# Substitutions in a minibinder against an Imm63 family immunity protein

The target was an Imm63 family immunity protein from the Chryseobacterium group.

Target sequence: MEKLNINDIQNIVENLIKKLPNKVDLSSFVTFGNQEDLAKPNIEIDGLQNLHFIIVERGNELERKITKNLDDLLYWIFDIITFRQALDYELQNRNENFDSRRIFFRKQEELLSLISIDWKEKKENEHKDILKHHPFRDKIQYKF

Starting binder: MDLKERLKKLIKYYEENKDRSKEFSPKFEKKYKEFKSGNLSDSTLEELINVFQRYLKKLFSKPD

Modelled complex:
């Protein structure tokens, strides 16, 4: 069993990006071992082979997610990438009559499905849970 | 798309959804004030973009 290094993770991410239809400037989403302190995720591997997903803003650590499972880390990275792509898609395809999350949620699920059907299903379940607490609110309130 | 335009889009999303998060309003005002100052470096714009995307992600996703 080979130990992962940070370059291995970066190469895996770069290869998975190729499955997405739009070009990705990876350095705008995440760094690999080089903390930029701009609230941009940074990936580190510790001496016990734990994978860290770290967000720091102006010297303050806002979040640190830790896992031994590479799939968890990759999901967190592609969640951020596909979130931004789905936002862009929704704004370009907006129906002012509907809750913007209708197009956004479906698009993010679609983008993740290009990489992993398991990630699509995981995101679908997360979106379903969100909607239980925050149902869609369309702007057309003519007749219910 | 330039950084300023991207940030405006993220702020629009936040404002459309801010009633879902009472905890973000004071922090939003501080970040929005920084944006309105109009003298922002590319690194500050990138930081604000990441911050607002993170806020939106929390509004749209379950915390782990």
């Amino acid at each position: 069993m080979e130990k992962l290094n940070i370059n291995d993770i970066q190469n895996i991410v770069e290869n998975l990006i190729k499955k997405l239809p739009n070009k990705v400037d990876l350095s705008s989403f995440v760094t690999f071992g080089n903390q930029e302190d701009l609230a941009k995720p940074n990936i580190e591997i510790d001496g016990l082979q734990n994978l860290h997903f770290i967000i720091v803003e102006r010297g303050n650590e806002l979040e640190r997610k830790i896992t031994k499972n590479l799939d968890d880390l990759l999901y967190w990275i592609f969640d951020i990438i596909t979130f931004r792509q789905a936002l862009d898609y929704e704004l370009q395809n907006r129906n002012e009559n509907f809750d913007s999350r209708r197009i956004f949620f479906r698009k993010q699920e679609e983008l993740l499905s290009l990489i992993s059907i398991d990630w699509k299903e995981k995101k679908e379940n997360e979106h379903k849970d969100i909607l239980k607490h925050h149902p869609f609110r369309d702007k057309i309130q003519y007749k219910f | 798309m330039d950084l300023k335009e991207r940030l405006k889009k993220l702020i629009k999303y936040y404002e459309e959804n801010k009633d879902r998060s009472k905890e973000f309003s004071p922090k939003f005002e501080k970040k929005y004030k920084e944006f309105k100052s109009g003298n922002l470096s590319d690194s500050t714009l990138e930081e604000l973009i990441n911050v607002f995307q993170r806020y939106l992600k929390k509004l749209f996703s379950k915390p782990d």

All structures and effects on binding described here were predicted computationally, not measured.

## 1. M1H, R20D and V51N

Binder R20 formed a salt bridge with target D99 and lay against R101 and H134, while M1 and V51 made only marginal contacts. For the M1H/R20D/V51N mutant, predicted binding weakened relative to the starting design, which remained the baseline. N51 hydrogen-bonded to target E57, but H1 and D20 found no stable partner. Shortening residue 20 may have cost useful contact.

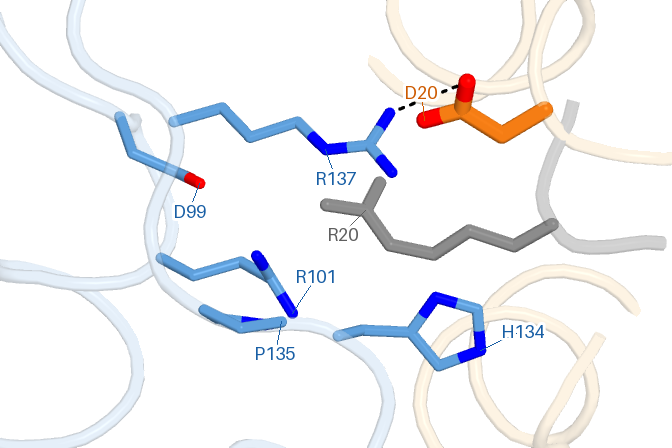
R20D near target D99, R101 and H134, with the old side chain gray, the new one orange and target residues blue. In every panel, a dashed line is a polar contact in that particular model; the text goes by what most predictions agree on, which may be fewer bonds.

## 2. R20Q, E47D, K57R and F60Y

Besides R20, this mutant altered the third helix, where E47 paired with target R58, K57 paired with D79, and F60 rested on F83, R101 and F104. Relative to the baseline, the substitutions made a much poorer predicted binder. Y60 additionally reached target F105, but Q20, D47 and R57 all lacked their predecessors' salt bridges, a plausible combined cause.

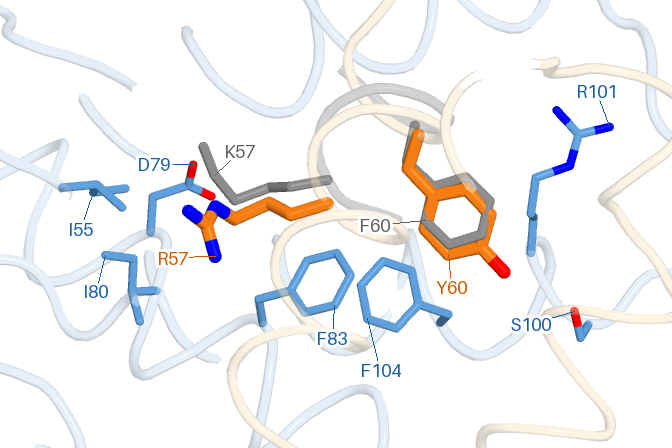
F60Y and K57R near target D79, F83 and F104.

## 3. E47K

Binder E47 lay against target L38, between acidic E57 and basic R58. With E47K, the binder was predicted to be about as tight as the baseline, which was retained. K47 still touched L38 and E57. Reversing the charge probably exchanged one unfavorable neighbor for another.

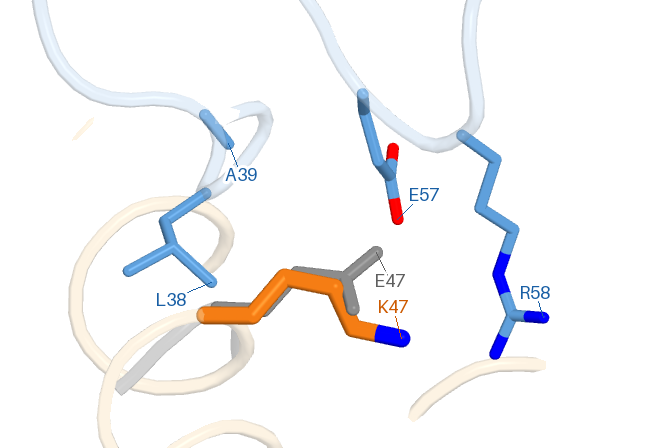
E47K near target L38, E57 and R58.

## 4. K31I, E46D and R54K

Binder K31, E46 and R54 formed salt bridges with target E57, K40 and E63, respectively. Together, K31I, E46D and R54K severely impaired predicted binding. The mutant could not be placed reliably on the target, so its contacts were unknown. D46 and K54 preserved charge, hinting that reach mattered, although losing K31 could also have been responsible.

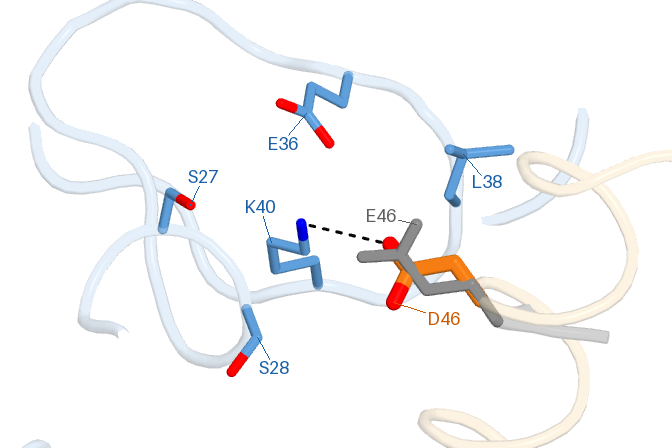
E46D near target E36, L38 and K40.

## 5. R6D, L10E and E47R

In the first helix, R6 paired with target D88 and L10 touched L87; E47 paired with R58. For the R6D/L10E/E47R mutant, predicted binding strength persisted, and the baseline stood. D6 left the interface and E10 was marginal, while R47 paired with target E57. Either the lost contacts mattered little or the new pairing offset them.

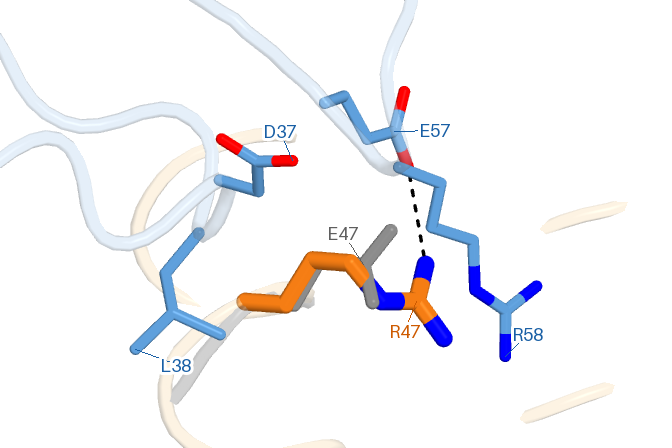
E47R near target L38, E57 and R58.

## 6. E46Y, Q53N, R54A and K62I

Binder E46 and R54 paired with target K40 and E63, Q53 hydrogen-bonded to R84 and the I80 backbone, and K62 grazed I130. These substitutions made a far poorer predicted binder than the baseline. No trustworthy binding arrangement emerged. As in mutant 4, positions 46 and 54 had both changed, suggesting that at least one helped anchor the helix.

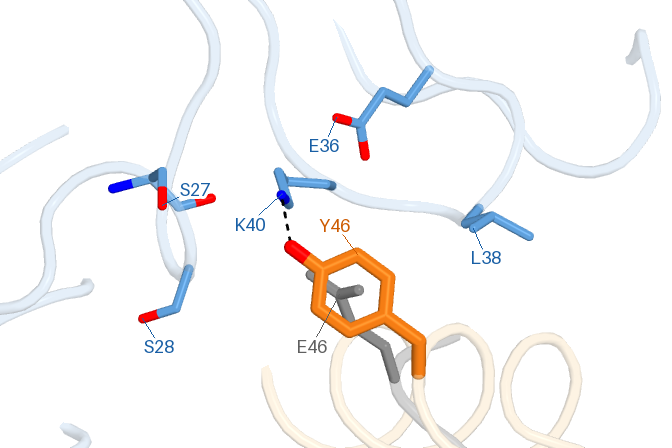
E46Y near target E36, L38 and K40.

## 7. R20F

Binder R20 paired with target D99 but also lay near the like charges of R101 and R137. The R20F mutant was predicted to bind about as tightly as the baseline and was not retained. F20 settled against both arginines. An aromatic ring suits such neighbors and avoids repulsion, which may have repaid the lost salt bridge.

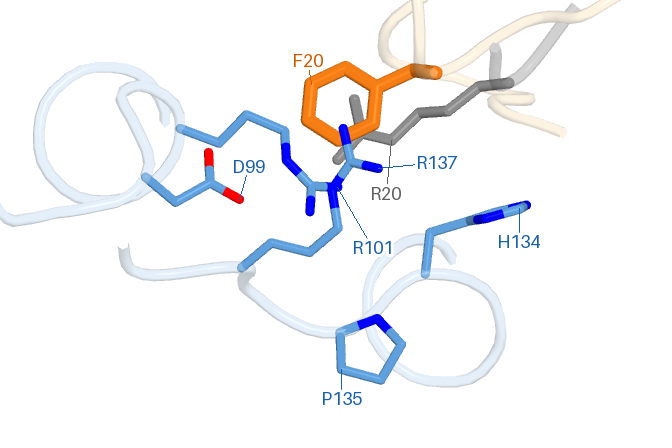
R20F near target D99, R101 and R137.

## 8. S43T

Binder S43, in the third helix, only brushed target L38. S43T scarcely moved predicted binding, leaving the baseline unchanged. T43 made fuller contact with L38, and the binder's tail gained hydrogen bonds to target H134, apparently with little net benefit.

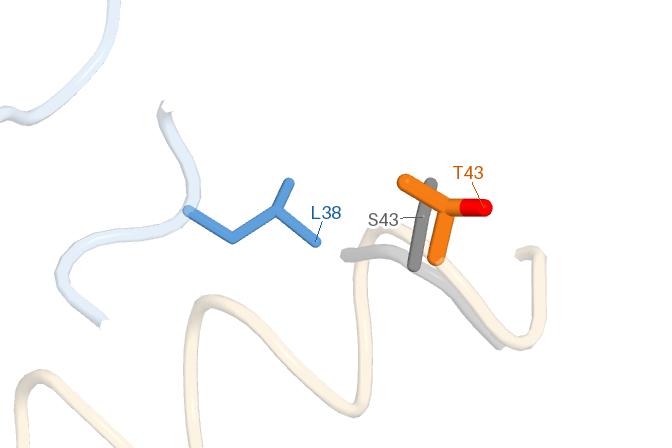
S43T beside target L38.

## 9. Q53A

Binder Q53 touched target F83 and hydrogen-bonded to R84 and the I80 backbone. For the Q53A mutant, predicted binding held steady, and the baseline was kept. A53 merely rested against R84. The glutamine's hydrogen bonds seemed dispensable, perhaps because they barely outweighed the bonds to water that they replaced.

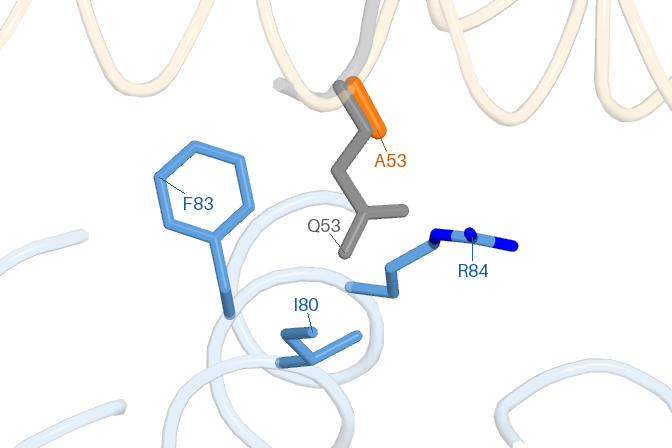
Q53A near target I80, F83 and R84.

## 10. N17F, R20F and F35Y

Binder N17 grazed target R101, R20 paired with D99, and F35 lay outside the interface. Together, the substitutions made a much better predicted binder, which became the baseline. F17 lay against target D99, S100 and R101, and F20 against R101, H134 and R137; Y35 made no lasting contact. Since R20F alone had been neutral, the added surface of F17, perhaps cooperating with F20, was the likeliest explanation, though it was not isolated.

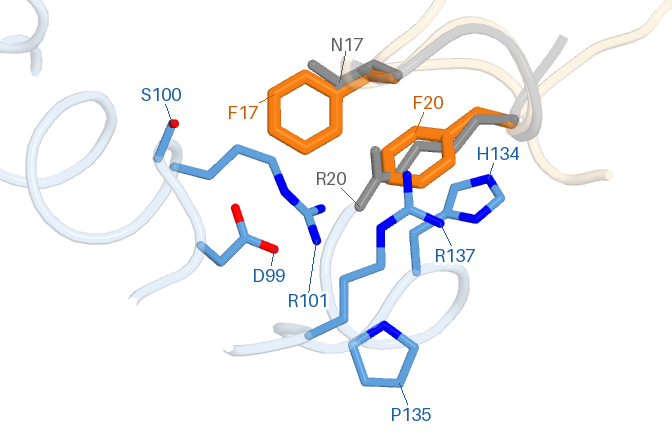
R20F and N17F near target S100, R101, H134 and R137.

## 11. Y13R

Binder Y13 now touched target L87, E90, L91, S100 and F104, and hydrogen-bonded to E90. The Y13R mutant was predicted to bind more tightly and was adopted as the baseline. R13 kept contact with L87 and formed a salt bridge with E90. That pairing probably outweighed the reduced packing, the proximity of target R94 and the loss of the bridge between R94 and binder E16.

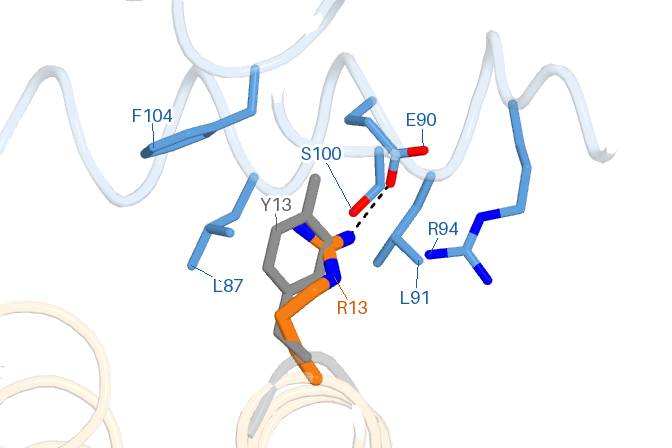
Y13R near target L87, E90 and R94.

## 12. M1W

The binder's terminal M1 made slight contact with target D88 and L91. M1W impaired predicted binding and was discarded. W1 lay against target D88, L91 and Q92, so the contacts did not explain the decline.

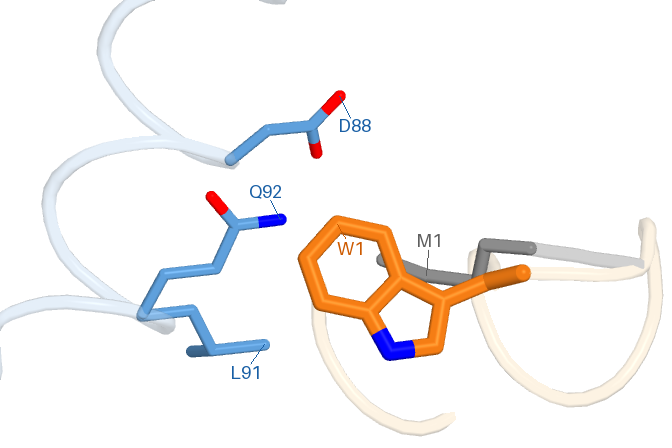
M1W near target D88, L91 and Q92.

## 13. N39E, R54W and F60L

Binder N39 had no stable partner, R54 paired with target E63 beside I55 and L62, and F60 touched F83, R101, F104 and F105. For this mutant, predicted binding weakened, and the baseline stood. E39 remained unengaged, W54 kept L62 but only hydrogen-bonded to E63, and L60 retained F83 and F104. Losing the salt bridge was a plausible cause, although the smaller residue 60 could have contributed.

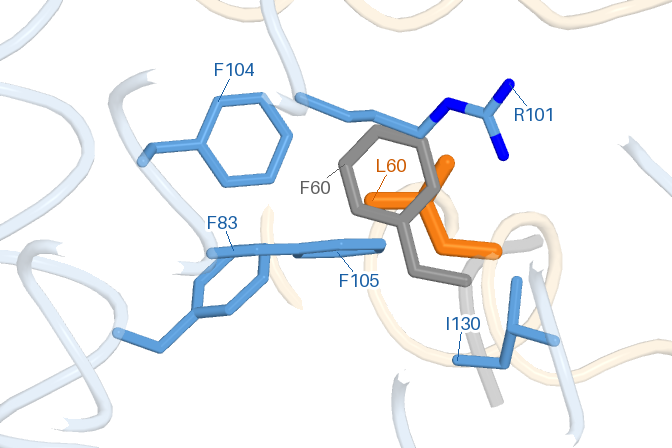
F60L near target F83, R101, F104 and F105.

## 14. S43E

Binder S43 still only skimmed target L38. Relative to the baseline, S43E made a poorer predicted binder and was dropped. E43 packed against L38, as threonine had without penalty. Negative charge near the target's acidic E36 and D37 may have been unfavorable, although no such contact appeared.

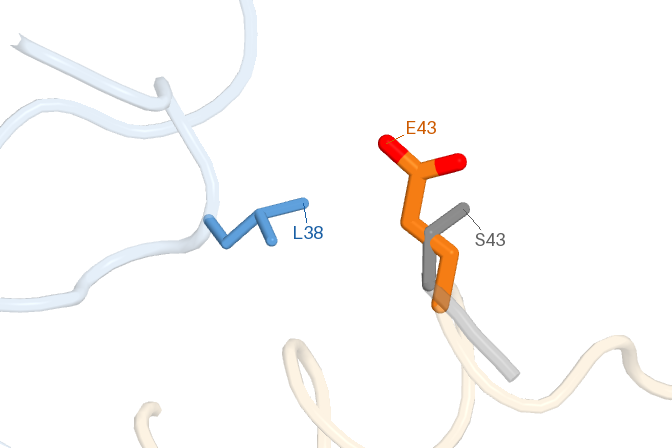
S43E beside target L38.

## 15. K31P, E46L and E47Y

Binder K31, E46 and E47 paired with target E57, K40 and R58, respectively. With K31P, E46L and E47Y, the binder was predicted to be far looser than the baseline. Y47 spread over target L38, A39, E57 and R58, but P31 and L46 disengaged. The lost salt bridges probably outweighed this packing, and proline may have disturbed the second helix.

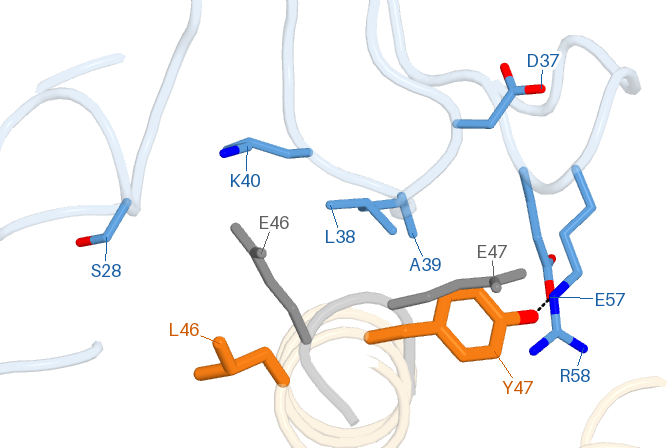
E47Y and E46L near target L38, K40, E57 and R58.

## 16. R6E, F17N, Q53E and K57R

Binder R6 paired with target D88, F17 covered D99 and R101, Q53 hydrogen-bonded to R84, and K57 paired with D79. The four substitutions greatly impaired predicted binding and were rejected. E6 and E53 both paired with target R84, but N17 hardly reached R101 and R57 again failed to pair with D79. These two losses were the likeliest causes.

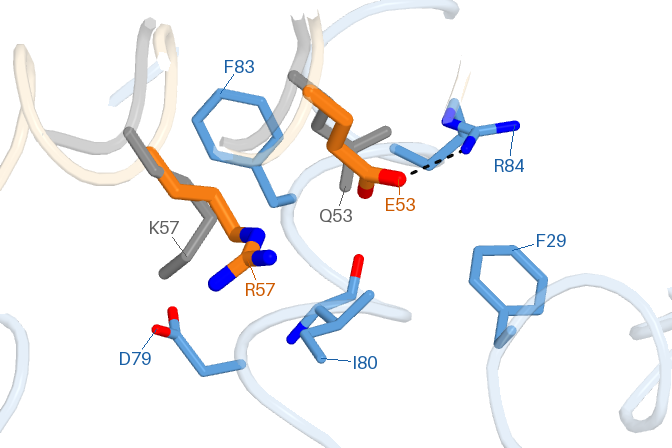
K57R and Q53E near target D79, F83 and R84.

## 17. S43K, Q53E, F60L and S61A

Binder S43 and S61 grazed target L38 and I130, Q53 hydrogen-bonded to R84, and F60 lay on the patch around F83 and F104. For this mutant, predicted binding strengthened, and it became the baseline. E53 formed a salt bridge with target R84, L60 kept F83 and F104, and K43 and A61 remained peripheral. Binder R13 also gained hydrogen bonds to target S100 and the L87 backbone. The added polar contacts may have helped, but no substitution was isolated. Q53E and F60L had each appeared in weaker mutants, so their effects evidently depended on, or were masked by, the accompanying changes.

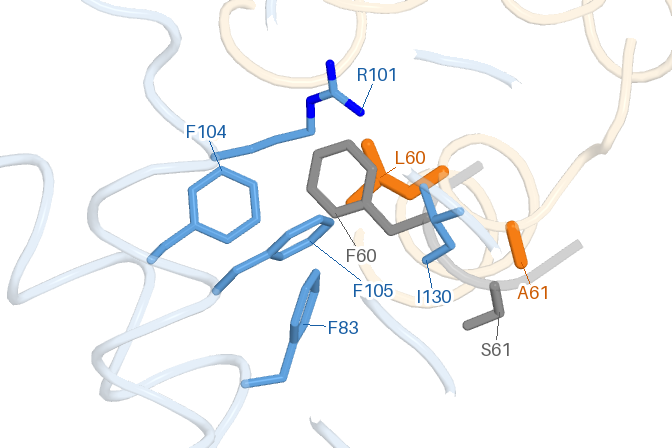
F60L and S61A near target F83, F104 and I130.

## What the predictions favored

The best design carried Y13R, N17F, R20F, F35Y, S43K, Q53E, F60L and S61A. Its interface was modelled with confidence, and it was predicted to bind far better than the starting design.

Final binder: MDLKERLKKLIKRYEEFKDFSKEFSPKFEKKYKEYKSGNLSDKTLEELINVFERYLKKLLAKPD

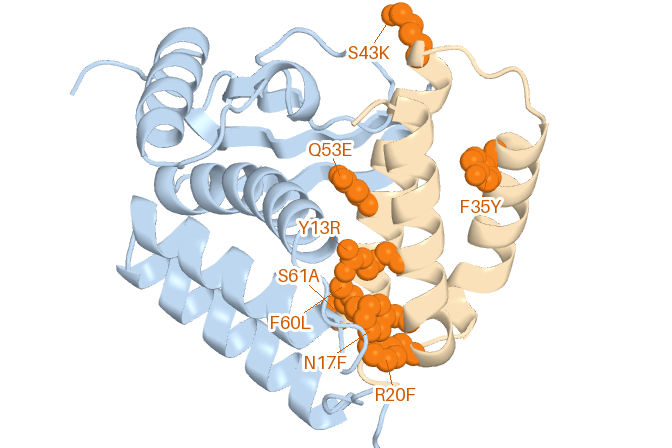
The final complex, with the target pale blue, the binder pale orange and substituted side chains as orange spheres.

In the binder's first helix, the predictions favored aromatic rings at 17 and 20 around target R101, and arginine at 13 opposite E90. In the third, they favored designs with nonpolar residues at 56 and 60 over target F83, L87 and F104, flanked by complementary charges: E46 for target K40, R54 for E63, K57 for D79 and possibly E53 for R84. Binder K31, facing target E57, also appeared worth keeping. Most of this evidence came from combined substitutions. Position 47 tolerated either charge, and 53 tolerated alanine.

The predictions disfavored tryptophan at 1, glutamate at 43, and combinations that shortened residue 17 or replaced K31, E46, R54 or K57, even when charge was conserved.